The target is a bacterial SinR family protein: MKKRFVVCYSDNIPKEKEMHFIQFIKDNKLGWWHWISNMWLLVDSSGQMTASILRDKICKLYSENRVMVIELDGDRDTWAGFGPTQPKNMFDWIKQNWGKD

The starting design is an 82-residue minibinder: SKKIEILAFRLKKKTKDTESDILILFLKDENGNKATLTLYEKDGKVKSKISNPKLVLSDDDLKFYKGLYDMFGDKGYGGQPN

None of these binders was made or tested, so every structure and every effect on binding is a prediction.

Against the starting design, the mutant with I6V, F9A and G79S likely loses on binding. In the binder's first strand, Ile6 lies against target Met19 and shares a backbone hydrogen bond with target Gln23, while Phe9 covers target Lys15, Glu16 and Met19. The binder's loop residue Gly79 pairs its backbone with target Trp32. The mutant cannot be placed reliably on the target. Trimming two hydrophobic side chains may uncover target Met19, but no single replacement can be blamed.

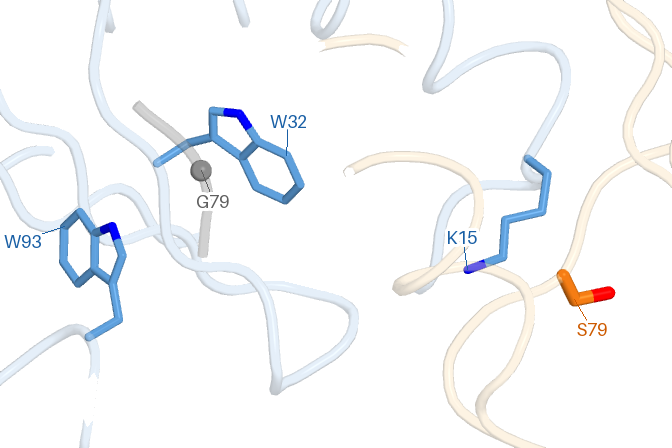
G79S overlaid on the earlier pose, with the old residue in gray, the new one in orange and target Lys15, Trp32 and Trp93 in blue. Only one of the repeated predictions is pictured each time, with dashes for its possible hydrogen bonds; the text goes by what most predictions agree on, which may be fewer bonds.

For the Y65Q and D74W mutant, binding probably deteriorates. Tyr65, in the binder's helix, rests on target Lys26, whereas Asp74, in a binder loop, has no lasting partner. No trustworthy pose emerges, so losing the aromatic ring and adding a bulky tryptophan are both possible causes.

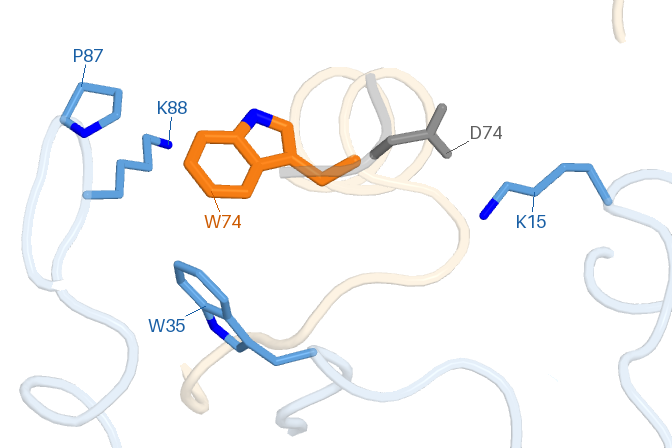
D74W overlaid on the earlier pose, near target Lys15, Trp35, Pro87 and Lys88.

Carrying F64S and Q80M, the binder is predicted to bind less well. Its helical Phe64 had covered target Ile22 and Lys26, and its loop residue Gln80 had hydrogen-bonded to target Asn97. The new contacts are uncertain, but serine offers little hydrophobic surface and methionine cannot reproduce an amide's hydrogen bonding.

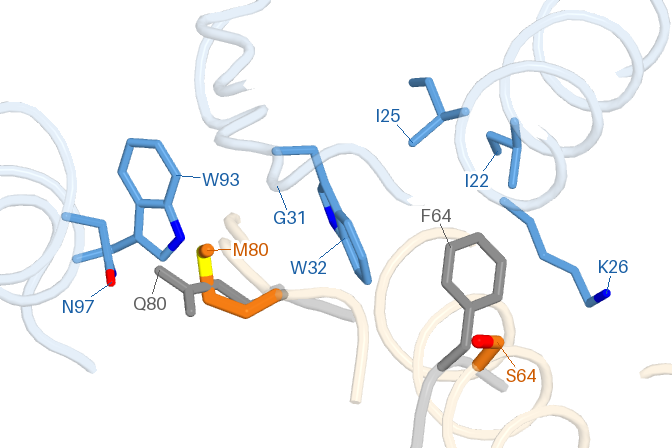
F64S and Q80M, with target Ile22, Lys26, Trp32 and Asn97.

Against the starting design, I6Y likely loses on binding. The model finds no dependable arrangement for this mutant. Since the replacement comes alone, we can infer that the space beside target Met19 and Gln23 suits a compact, branched isoleucine better than a long ring with a polar tip.

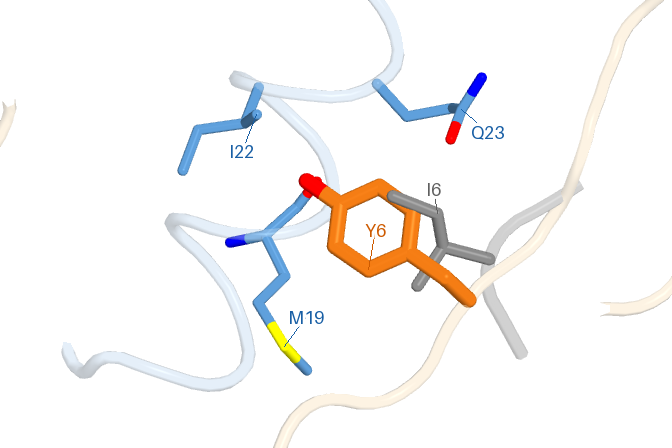
I6Y, with target Met19, Ile22 and Gln23.

For the mutant with L68V, M71D and Q80L, binding probably improves. In the binder's helix, Val68 keeps leucine's contact with target Ile22. Binder Met71 had reached target Ile22, Trp32, His34 and Trp40; the shorter Asp71 retains Trp32 and His34 and adds a hydrogen bond to the histidine, though it approaches the like-charged target Glu18. Binder Leu80 gives up the bond to target Asn97 and only grazes the surface. Elsewhere, binder Phe64 and Phe72 gain contacts with target Trp32 and Glu18, respectively, and binder Gly76 gains a backbone hydrogen bond with target Lys88.

The helix may be settling into a better fit, although the credit belongs to the set. All three replacements enter the parent sequence, the best design so far, from which new mutants are made.

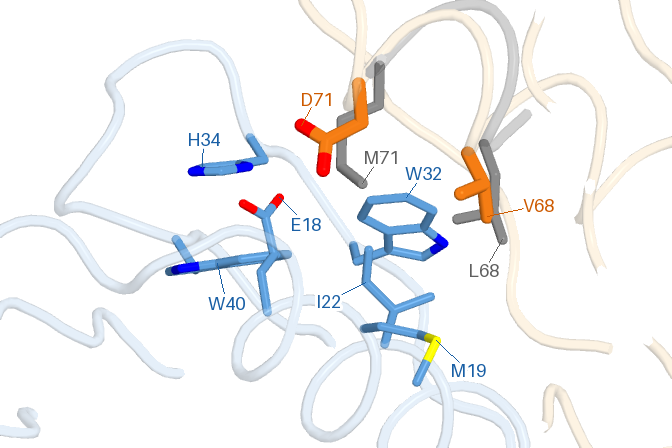
M71D and L68V, with target Glu18, Ile22, Trp32, His34 and Trp40.

Carrying K63E and Y77S, the binder is greatly improved in predicted binding. Position 63, in its helix, has no stable target contact in either form. In its fifth strand, Tyr77 had leaned on target Trp32; Ser77 hydrogen-bonds to that residue instead and preserves the backbone pairing with target His34. Binder Asp71 gains a backbone hydrogen bond with target Lys15 but leaves target Trp32, and binder Phe72 leaves target Glu18. A small side chain plausibly lets the two proteins' strands sit together more comfortably, though this mutant does not separate the replacements. Both are kept.

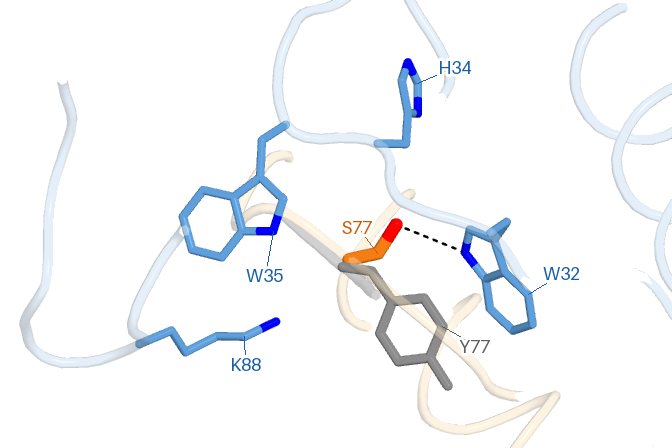
Y77S, with target Trp32, His34, Trp35 and Lys88.

Against the parent sequence, P81V likely ties on binding. Near the binder's C-terminus, proline touches target Gly31, while valine lies against target Lys26 and Lys29. One modest contact seems to substitute for another, and the parent keeps Pro81.

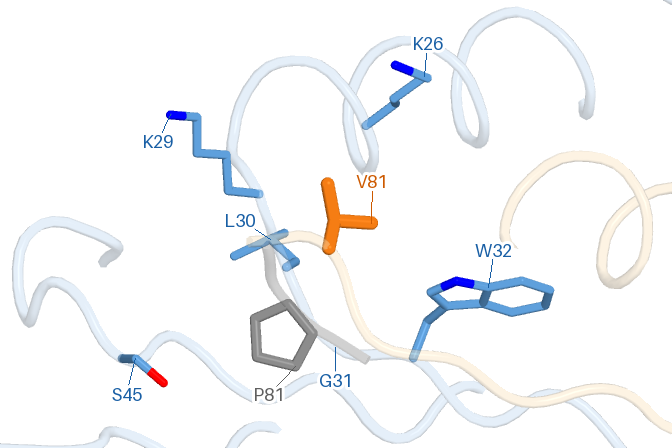
P81V, with target Lys26, Lys29 and Gly31.

For the mutant with F9L, D70I and L80F, binding probably deteriorates sharply. The binder loses the ring that spans target Lys15, Glu16 and Met19, along with the helical aspartate that forms a salt bridge with target Lys88. It also gains bulk at position 80, where leucine only brushed the target. Any of these could matter, and no reliable pose is available to distinguish them.

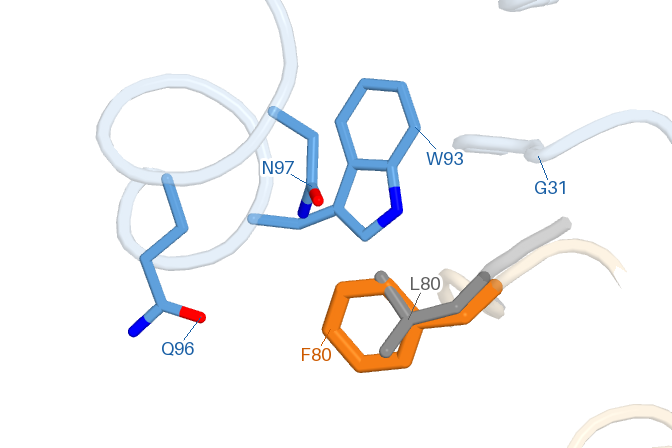
L80F, with target Gly31, Trp93, Gln96 and Asn97.

With S77R, the binder is expected to bind much more weakly than its parent. Arginine retains the backbone pairing with target His34, lies against that residue and target Trp35, and adds a backbone hydrogen bond with the latter. However, serine's bond to target Trp32 disappears, as do the backbone hydrogen bonds linking binder Asp71 to target Lys15 and binder Gly76 to target Lys88. The long side chain appears to gain its contacts at its neighbors' expense.

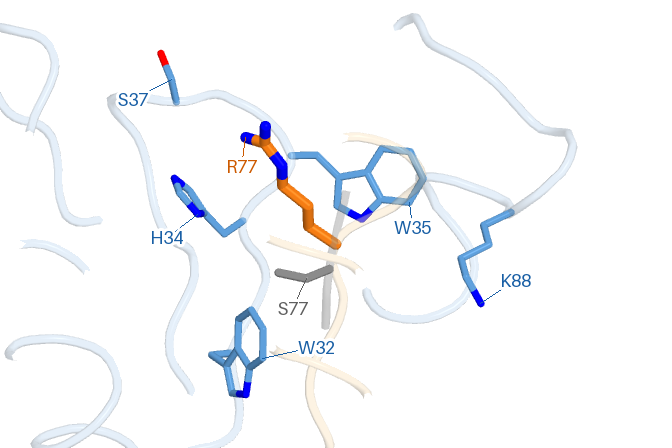
S77R, with target Trp32, His34, Trp35 and Lys88.

Against the parent sequence, R10K likely wins on binding. Neither side chain at this first-strand position engages the target steadily, so direct contacts do not explain the gain. Elsewhere, binder Phe64 reaches target Ile25, and binder Asp71 gains a salt bridge with target Lys15 and contact with target Trp32. Meanwhile, binder Val68 and Phe72 leave target Ile22, and binder Asp74 loses its salt bridge with target Lys15. The effect may be an indirect shift in how the helix sits. Lys10 joins the parent sequence.

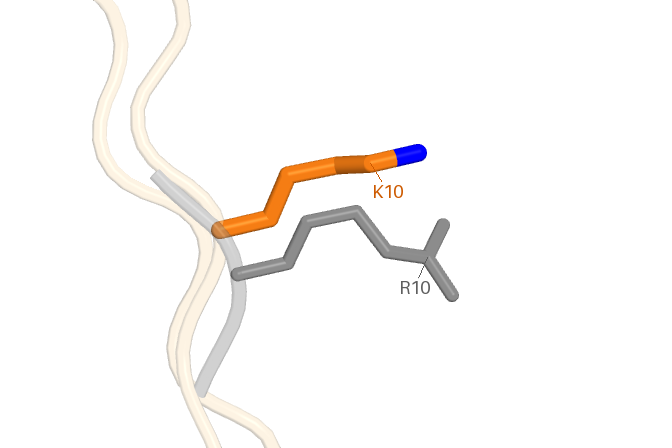
R10K, with no target residue near enough to be drawn.

For the F64L mutant, binding probably falls steeply. Binder Phe64 spans Ile22, Ile25 and Lys26 on the target's helix and Trp32 on its strand. Leucine reaches only Ile22 and Lys26, and binder Lys75 loses a backbone hydrogen bond with target Trp35. Being hydrophobic is apparently insufficient here: the site seems to need the breadth of a ring to bridge helix and strand.

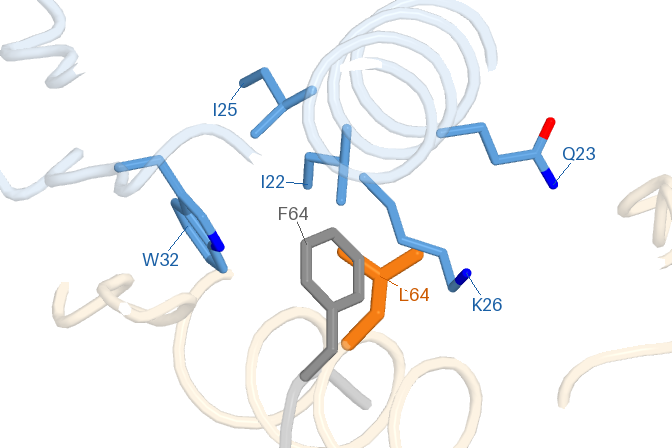
F64L, with target Ile22, Ile25, Lys26 and Trp32.

Carrying G76W, the binder is severely impaired in predicted binding. Gly76, in its fifth strand, pairs backbone to backbone with target His34. Tryptophan spreads over target His34, Trp35 and Ser37 and makes a backbone hydrogen bond with target Lys88, but the pairing is lost. Binder Lys75 also lets go of target Trp35, and the salt bridge from binder Asp71 to target Lys15 breaks. Having no side chain, glycine probably allows a close approach that extra surface cannot replace.

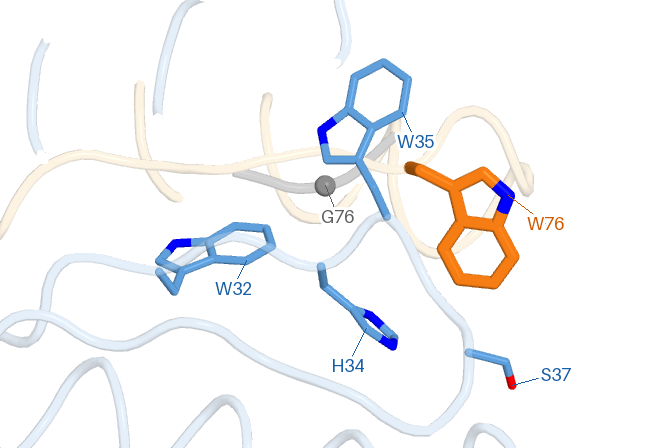
G76W, with target Trp32, His34, Trp35 and Ser37.

Against the parent sequence, the mutant with I6M, L25F and D61N likely loses heavily on binding. Binder Met6 shifts from target Met19 toward Ile22 and Gln23, and Phe25, in the binder's second strand, only skims that methionine. In the binder's helix, Asn61 offers target Lys26 a hydrogen bond where aspartate made a salt bridge. Binder positions 4 and 6 lose their backbone hydrogen bonds with target Gln23, and binder Lys3 loses its salt bridge with target Asp27. Together these changes suggest a loosened grip along the target's helix.

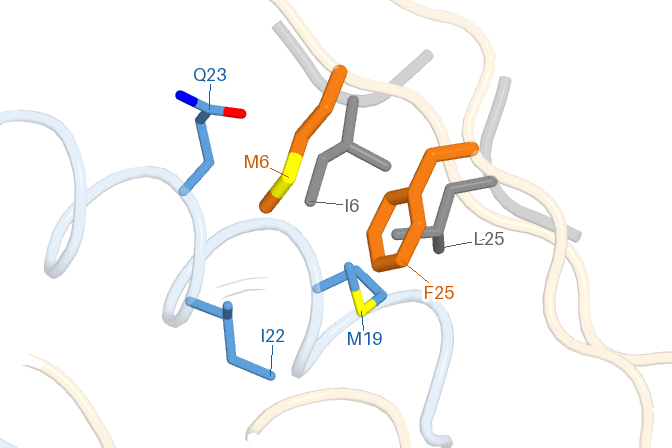
I6M and L25F, with target Met19, Ile22 and Gln23.

For the F9I and G67S mutant, binding probably weakens greatly. Binder Ile9 still meets target Lys15 and Met19 but misses Glu16. In the binder's helix, Ser67 presses on target Trp32, which glycine hardly reached, while Phe64 loses target Ile25. Either the missing ring or crowding at position 67 could be responsible.

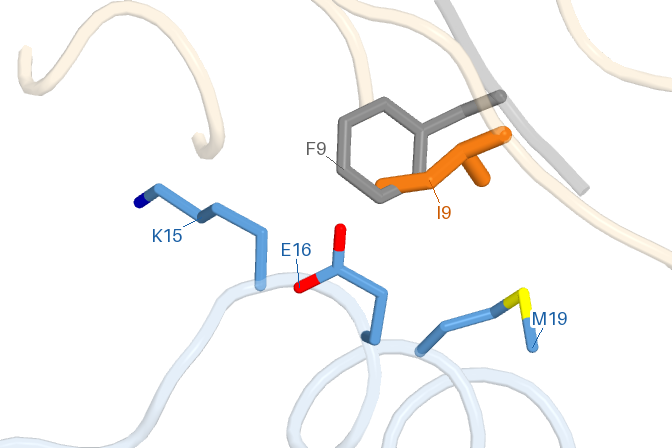
F9I, with target Lys15, Glu16 and Met19.

With E5A, the binder is predicted to bind far less well than its parent. Glu5, in its first strand, only grazes target Gln23. Alanine takes up a backbone hydrogen bond with that residue while binder Ile6 loses its own, and binder Ala8 comes onto target Met19. Binder Lys3 parts from target Asp27, and binder Phe9 from target Lys15. The strand seems to slip, suggesting that a residue with little contact can still position its neighbors.

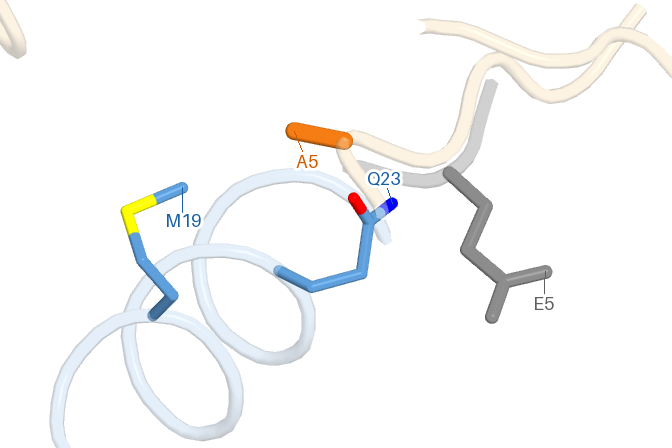
E5A, with the old binder overlaid on the new pose beside target Met19 and Gln23.

Against the parent sequence, S77Y likely loses on binding by a wide margin. In the current parent, Ser77 nestles against target Trp33 and Trp93. Tyrosine instead rests on target Trp32 and pairs its backbone with target His34, while binder Asp71 loses its bonds to target Lys15 and binder Lys75 its hydrogen bond with target Trp35. This reversal isolates position 77, supporting the inference that serine contributed to the earlier gain from K63E and Y77S.

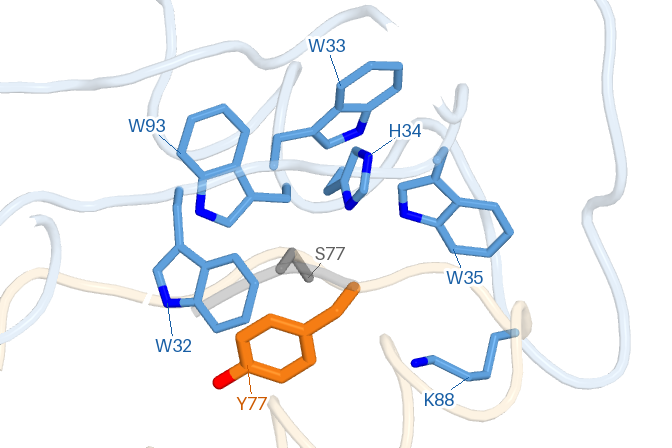
S77Y, with target Trp32, Trp33, His34 and Trp93.

For the mutant with K75Y, S77I and L80H, binding probably deteriorates greatly. The binder's loop residue Lys75 lay along target Trp35 and Lys88, with backbone hydrogen bonds to both; tyrosine touches target Pro87 and Lys88 without those bonds. Binder Ile77 and His80 make only glancing contacts, binder Gly78 loses its hydrogen bond with target Trp93, and binder Asp71 loses its salt bridge. The result fits a preference for serine at position 77, though the replacements cannot be judged separately.

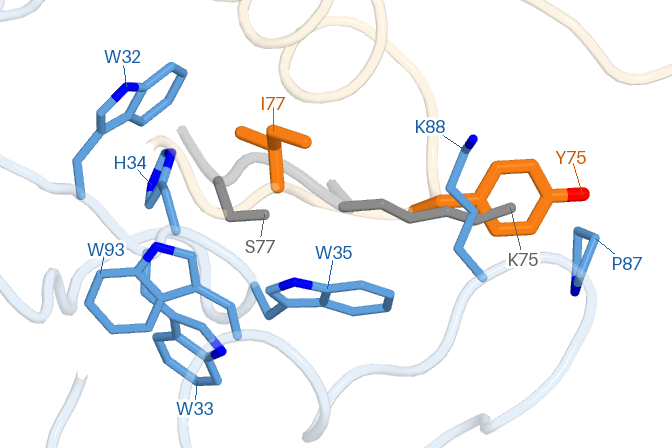
K75Y and S77I, with target Trp33, Trp35, Pro87, Lys88 and Trp93.

The best design overall carries R10K, K63E, L68V, M71D, Y77S and Q80L. Its interface is modelled with confidence, and it is predicted to bind far better than the starting design.

Its sequence is: SKKIEILAFKLKKKTKDTESDILILFLKDENGNKATLTLYEKDGKVKSKISNPKLVLSDDDLEFYKGVYDDFGDKGSGGLPN

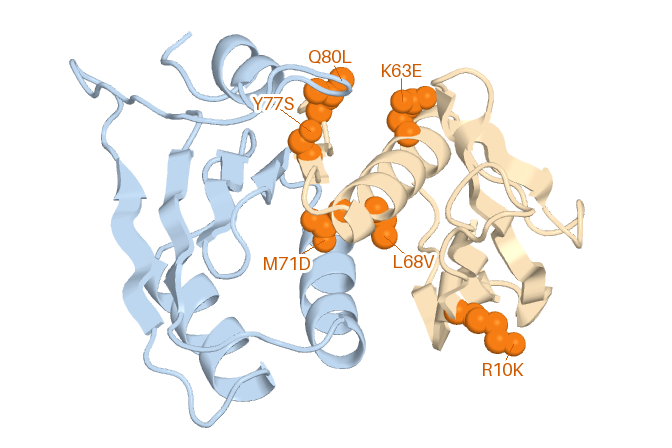
The final complex, with the target in pale blue, the binder in pale orange and side chains that differ from the start as orange spheres.

Along the target's helix, the predictions favor hydrophobic cover flanked by complementary charges. The binder does best with isoleucine at position 6, over target Met19, and phenylalanine at 64, bridging target Ile22 and Trp32. Phenylalanine also seems preferred at 9, although it was never replaced alone. Salt bridges join binder Lys3, Asp61 and Asp71 to target Asp27, Lys26 and Lys15, respectively, and binder Asp70 reaches Lys88 in a target loop.

Along the target's strand, from Trp32 to His34, the predictions favor small residues that let the backbones pair, as binder Gly76, Ser77 and Gly78 do. They argue against adding bulk at binder positions 76 and 77, even when it creates contacts, and against shrinking Phe64. They also favor keeping binder Glu5 and Lys10, which make little or no contact with the target but may help seat the residues that do.